Mutating a minibinder against glutathione-specific gamma-glutamylcyclotransferase

The target is glutathione-specific gamma-glutamylcyclotransferase from Pseudomonadota.

Target sequence: MWVFGYGSLMWDNWQRTHGGTDGVLAELKGYQRSFNKASRVNWGTDATPGPTLNLIEKTDGVCVGCAFEFDDSKQVEVFAYLERREGKNFPLRKMRIKLSDGRNVEAHLPVYVGGNVITGKNLDELVAMAMAAVGRDGKASDYVINVAGKLNAVGVEDATVIAFAAAIRNAQQSGG

Starting binder sequence: QSFFRLSEAQRRENLAALGEALKGSLAFVARRSRAAGLPKPVATPDEREQIAMILRAMRRLRAQ

Structure prediction before any mutation:
């Protein structure tokens, strides 16, 4: 069975404790990365929530992430782990993905669908939101910049992430 | 590297976003350098890496 990661699952080596394979690059069609999940504890507060990473459906969209293979006997263990890690409002969707070797496989991926989905904000508004938000784990602006750096380190060039992180850096020094 | 091609509309949207990001990053380096009293723009290592990421992404999209 396969799991698709598009954020921290790609770089925190979580698969090792469940006997999973090293991540291989994979493409998910019809989705795009989006910072449309409001964080109200780790990267913001209820009053000033921080935008954090999710996926949205996008016609002709592409998300390049990593795929991890697990023995089918590990499925219950892996799904239980992902549920604890991601929470109730991150259901595992089953989607077809294309591996870097050309194979198409079915994979499971967490997508946030709860009440903390951010809607109706343009890039400048999301930047302002990230600049105002500080939570338990730190500034939302630092979180976004770190996501961009981690994706770059694993060889993934995501235009949405790169553009948002750059806009945040520009705002950090000049007030926008 | 991409395993399949974006639609023309999606490619143009991504190039436009990256172009605005590049312009902003270069303007920021110039502004910060002037504020520091430097005679010409000097990017920090982090700023150079950010600009390089934008340029690589734009080159990859143009090569489709």
């Amino acid at each position: 069975m396969w799991v698709f990661g598009y954020g921290s699952l790609m770089w925190d080596n979580w698969q090792r404790t469940h006997g999973g394979t090293d991540g291989v690059l994979a493409e998910l069609k019809g989705y795009q990365r989006s910072f449309n999940k409001a964080s109200r504890v780790n990267w913001g507060t209820d009053a000033t929530p921080g935008p954090t990473l999710n996926l949205i459906e996008k016609t002709d969209g592409v998300c390049v992430g990593c795929a991890f293979e697990f023995d089918d006997s590990k499925q219950v263990e892996v799904f239980a782990y992902l549920e604890r890690r991601e929470g109730k409002n991150f259901p595992l969707r089953k989607m077809r993905i294309k591996l870097s070797d050309g194979r198409n496989v079915e994979a499971h991926l967490p997508v946030y669908v709860g009440g903390n989905v951010i809607t109706g904000k343009n890039l400048d508004e999301l930047v302002a939101m990230a600049m105002a938000a500080v939570g338990r784990d730190g500034k939302a602006s630092d979180y976004v910049i770190n996501v961009a750096g981690k994706l770059n380190a694993v060889g993934v060039e995501d235009a949405t992430v790169i553009a948002f992180a750059a806009a945040i850096r520009n705002a950090q020094q000049s007030g926008g | 590297q991409s395993f399949f091609r974006l639609s023309e509309a999606q490619r143009r949207e991504n190039l436009a976003a990256l172009g605005e990001a590049l312009k902003g990053s270069l303007a920021f380096v110039a502004r910060r350098s002037r504020a520091a009293g430097l005679p010409k723009p000097v990017a920090t290592p982090d700023e150079r890496e950010q600009i390089a990421m934008i340029l690589r992404a734009m080159r990859r999209l143009r090569a489709q």

All structures and binding outcomes here are computed predictions, untested by experiment.

The first mutant, A57I, is predicted to reduce affinity relative to the starting binder, our initial baseline. A57, in the binder's second helix, rests against target E157, and with isoleucine there the complex cannot be modelled reliably. A branched side chain may need more room than the site offers.

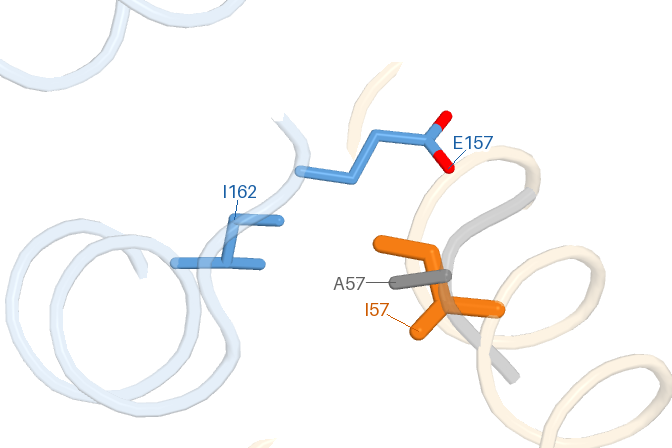
A57I near target E157 and I162, with the old side chain in gray, the new one in orange and target residues in blue. These views use one predicted model apiece and draw its polar contacts as dashes; the text follows the consensus of the predictions, so the two can differ.

Should Q50T be made, recognition of the target is predicted to improve greatly. Like glutamine, threonine at this second-helix position lies against target A166 and R169, but it adds a hydrogen bond to R169, and binder D46 gains a salt bridge to the same arginine. The shorter side chain probably lets R169 reach both partners. This mutant becomes the baseline.

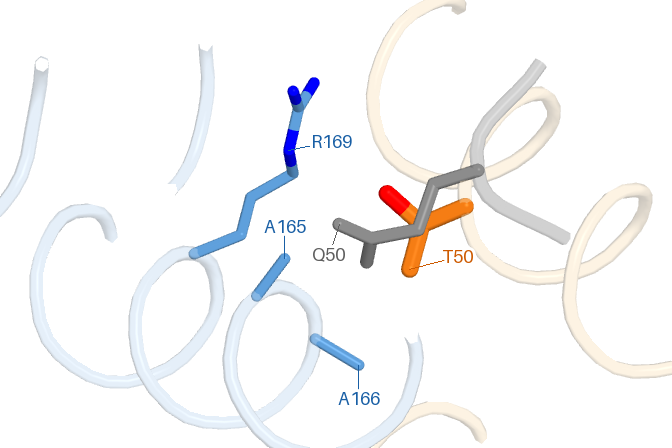
Q50T with target A165, A166 and R169.

The predicted effect of E13H on binding, judged against the baseline, is a large reduction. E13, in the binder's first helix, forms a salt bridge with target K58, whereas histidine only grazes target Q32. Binder E47 also loses contact with target Q173. A mostly uncharged histidine is presumably a poor partner for the lysine.

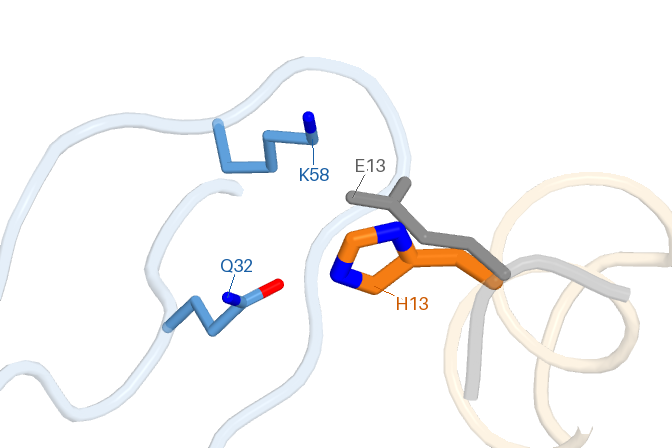
E13H with target Q32 and K58.

Mutant L18F is classed as strongly affinity-reducing in the prediction. The first-helix leucine sits against target A159 and I162, while phenylalanine yields no dependable bound arrangement. Both side chains are hydrophobic, so the bulk or rigidity of the ring is the likely problem.

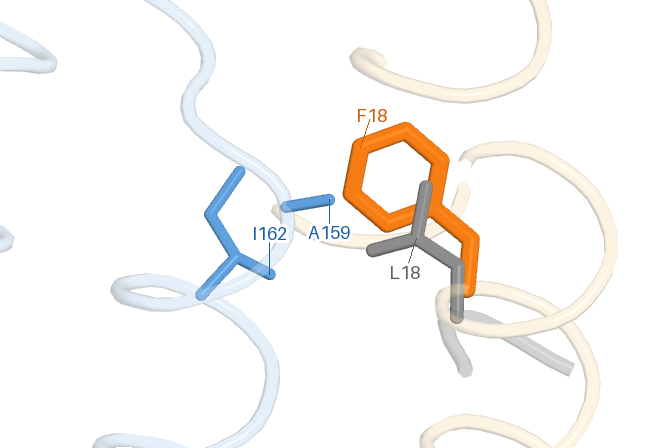
L18F beside target A159 and I162.

With A17D, recognition is expected to deteriorate sharply. Alanine and aspartate both make only glancing contact from the first helix to target A163, so the contacts do not explain the loss. One possibility is the cost of holding a charge beside a nonpolar surface.

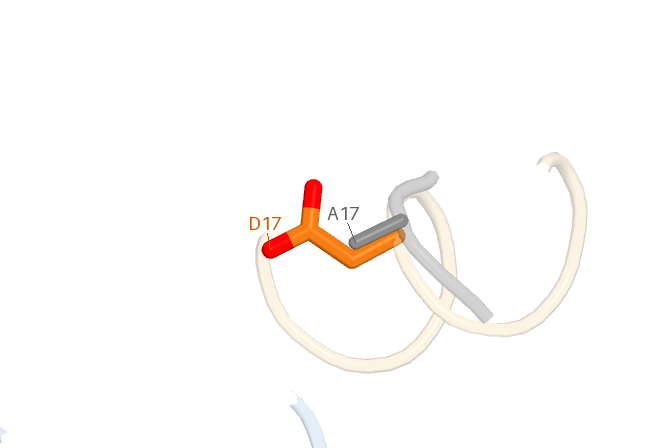
A17D, with no target residue near enough to be drawn.

The computed effect of M53L is a reduction in binding. In the second helix, either side chain meets target N152 and I162. The unchanged partners leave the cause unclear, although flexible, unbranched methionine may fit them more closely.

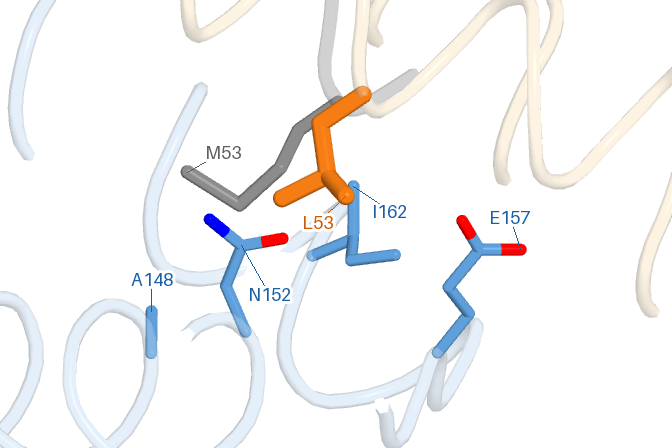
M53L among target A148, N152, E157 and I162.

For mutant A21D, the prediction is strongly affinity-reducing. The first-helix alanine sets its methyl group against target A163, and aspartate leaves the binder without a credible docked position. This close, nonpolar contact probably accommodates neither the added size nor the charge.

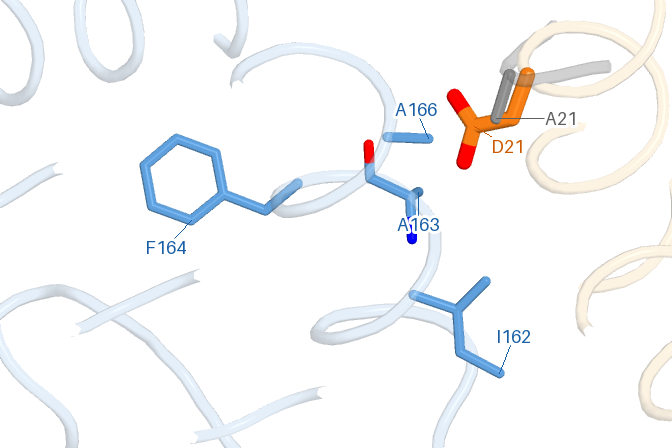
A21D laid onto the baseline's pose, with target I162, A163, F164 and A166.

Should G24L be made, predicted recognition continues essentially unaltered. Glycine in the first helix just brushes target N170, and leucine does no more. There seems to be room for a side chain but little for it to engage, and the baseline keeps glycine.

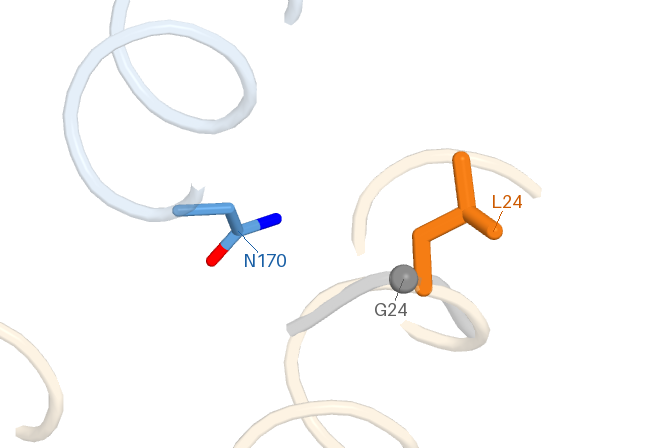
G24L beside target N170.

Against the baseline, L18I brings a large reduction in predicted binding. Isoleucine still meets target A159 and I162, so no lost partner accounts for the result. Because the two residues are isomers, the site appears sensitive to side-chain shape.

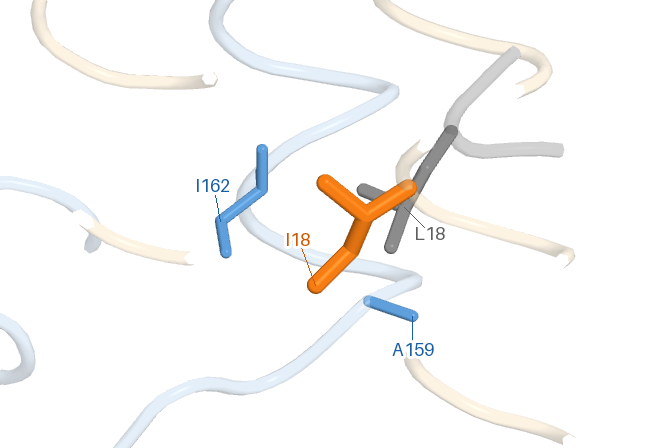
L18I with target A159 and I162.

Mutant M53N is computed to be affinity-reducing. The shorter, polar asparagine scarcely reaches target N152 and I162, both of which methionine contacts. Binder T50 also loses its hydrogen bond to target R169, and a new contact between binder Q10 and target D60 does not compensate. Together with M53L, this suggests that methionine's reach is useful.

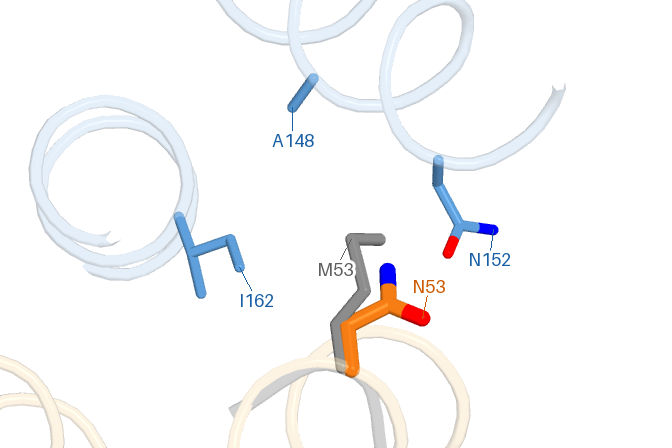
M53N with target A148, N152 and I162.

If F28Q is introduced, recognition is expected to improve. Phenylalanine in the first helix lies against target Q173 and S174. Glutamine meets target N170 and Q173 and hydrogen-bonds to S174, although binder R60 loses its packing against target E157. A neutral amide plausibly suits this polar stretch of helix better than an aromatic ring. The baseline is now F28Q/Q50T.

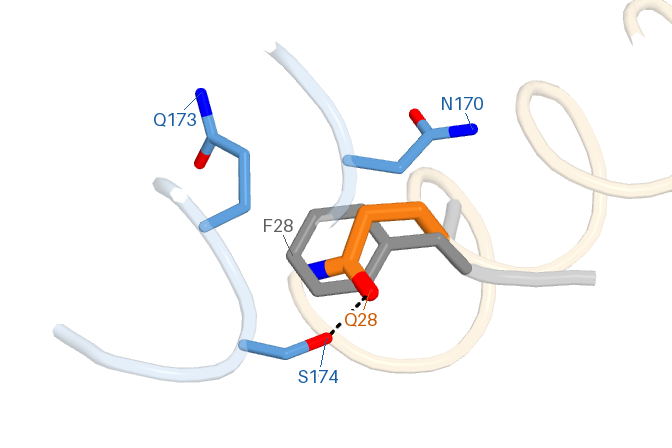
F28Q with target N170, Q173 and S174.

The modelled effect of Q10S on binding is about neutral. In the first helix, glutamine's hydrogen bond to target Q32 gives way to one from serine to the backbone of target D60, while binder M53 loses contact with target I162. One hydrogen bond may simply stand in for the other. The mutation is not carried forward.

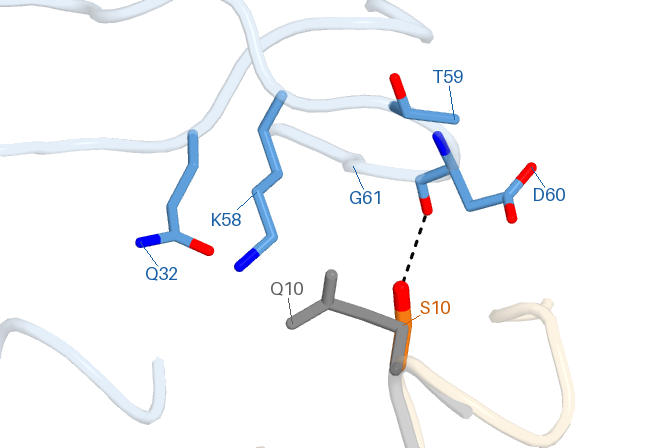
Q10S among target Q32, K58, T59, D60 and G61.

Mutant S25H has a predicted classification of strongly affinity-reducing. The first-helix serine only skims target A166 and N170, yet with histidine the binder's placement becomes uncertain. A residue that makes little contact can still occupy a tight space, and the ring may not fit here.

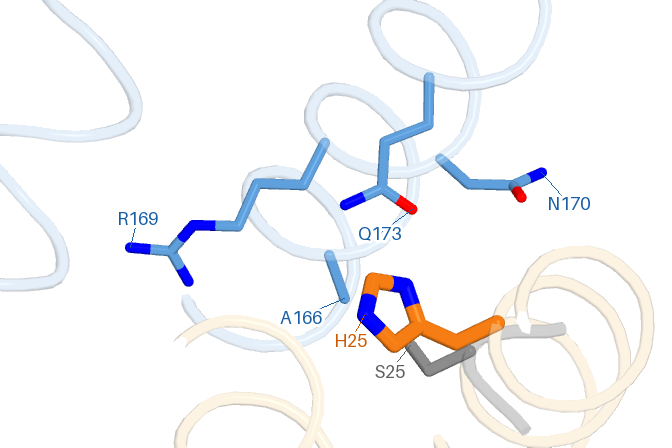
S25H near target A166, R169, N170 and Q173.

Should A21E be made, modelled recognition deteriorates markedly. Glutamate extends alanine's contact with target A163 to A166 and A167. Elsewhere, binder F3 gains target E27 and K98, binder R60 regains its packing against target E157, and binder Q28 loses target N170. Added contacts need not be favorable: as with aspartate, pressing a carboxylate against alanines probably strips it of water without supplying a partner.

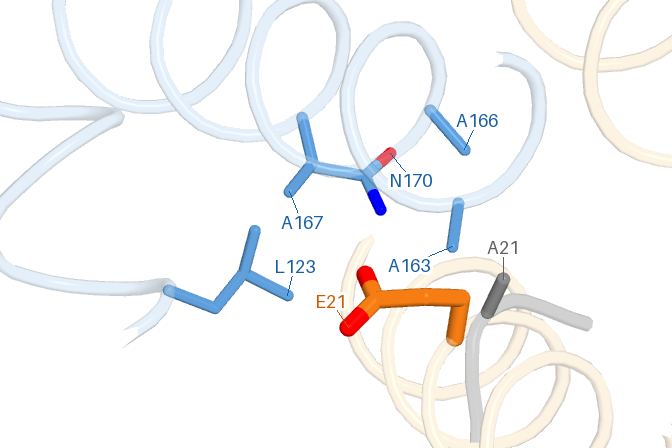
A21E among target L123, A163, A166, A167 and N170.

Judged against the baseline, the expected effect of Q28R is a large loss of binding. Arginine keeps the contact with target N170 but gives up Q173 and the hydrogen bond to S174. Binder D46 also loses its packing against target R169, while binder Q10 gains target D60 neighbor G61. A long, positive side chain may be poorly suited to a site so near R169.

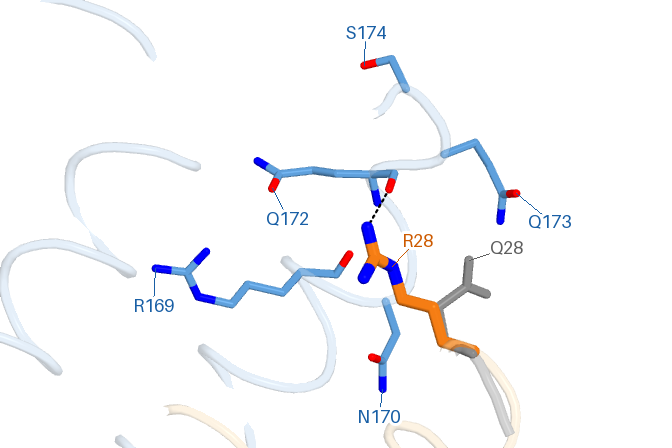
Q28R with target R169, N170, Q172, Q173 and S174.

Mutant A17L is predicted to be affinity-enhancing. Where alanine hardly reaches target A163, leucine settles against both A159 and A163, and F4 in the binder's N-terminal loop picks up target K98, L99 and S100. Set beside A17D, this suggests that the alanine patch rewards hydrophobic cover. The baseline becomes A17L/F28Q/Q50T.

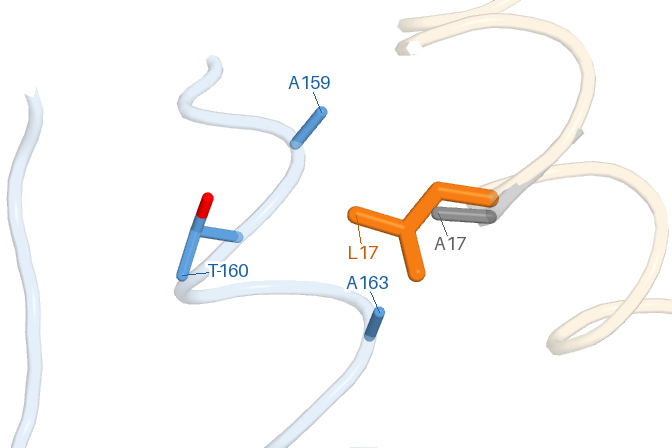
A17L with target A159, T160 and A163.

With E47F in place, recognition is predicted to deteriorate severely. The second-helix glutamate leans on target Q173, while the mutant gives no trustworthy model of the complex. A bulky nonpolar ring is probably a poor match for this polar spot.

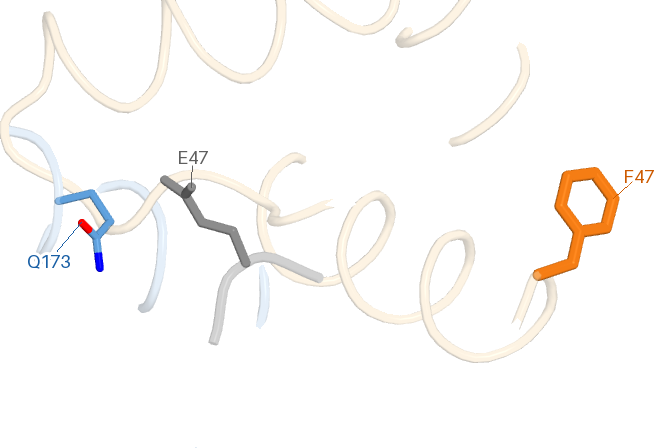
E47F laid onto the baseline's pose, beside target Q173.

The computed effect of L18V on binding is roughly neutral, so leucine stays. Valine keeps target A159 but loses I162, and binder M53 gains target A148. The contacts do not explain why valine is tolerated when isoleucine is not. Both branch next to the backbone, but valine is smaller and is tested with binder L17 alongside it, and either difference could matter.

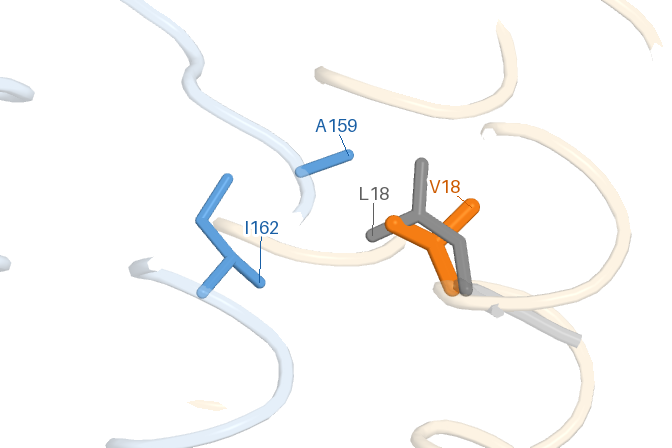
L18V with target A159 and I162.

The best design overall is A17L/F28Q/Q50T, which has a confidently modelled interface and is predicted to bind far better than the start.

Final binder sequence: QSFFRLSEAQRRENLALLGEALKGSLAQVARRSRAAGLPKPVATPDERETIAMILRAMRRLRAQ

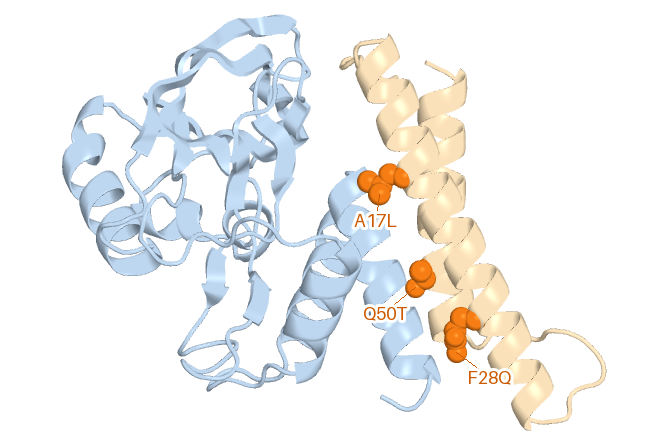
The whole final complex, with the target in pale blue, the binder in pale orange and the side chains changed by A17L/F28Q/Q50T as orange spheres.

The predictions favor a binder that covers target A159, I162 and A163 with nonpolar side chains of the proper size: leucine at binder position 17, leucine at 18 (or valine, at least beside L17) and alanine at 21. Nearby, methionine is preferred at binder position 53, against target N152.

Farther along the target helix, they favor neutral polar residues. Binder T50 hydrogen-bonds to target R169, and binder Q28 lies against target N170 and Q173, though its hydrogen bond to S174 is absent from the final model. Salt bridges join binder E13 to target K58, binder D46 to target R169, and binder R56 and R60 to target E157; of these, only E13 is tested by mutation.

The changes to avoid in the binder, according to the predictions, are negative charge at 17 or 21, phenylalanine or isoleucine at 18, arginine at 28, shorter side chains at 53, added bulk at 25 or 57, and rings in place of the glutamates at 13 and 47.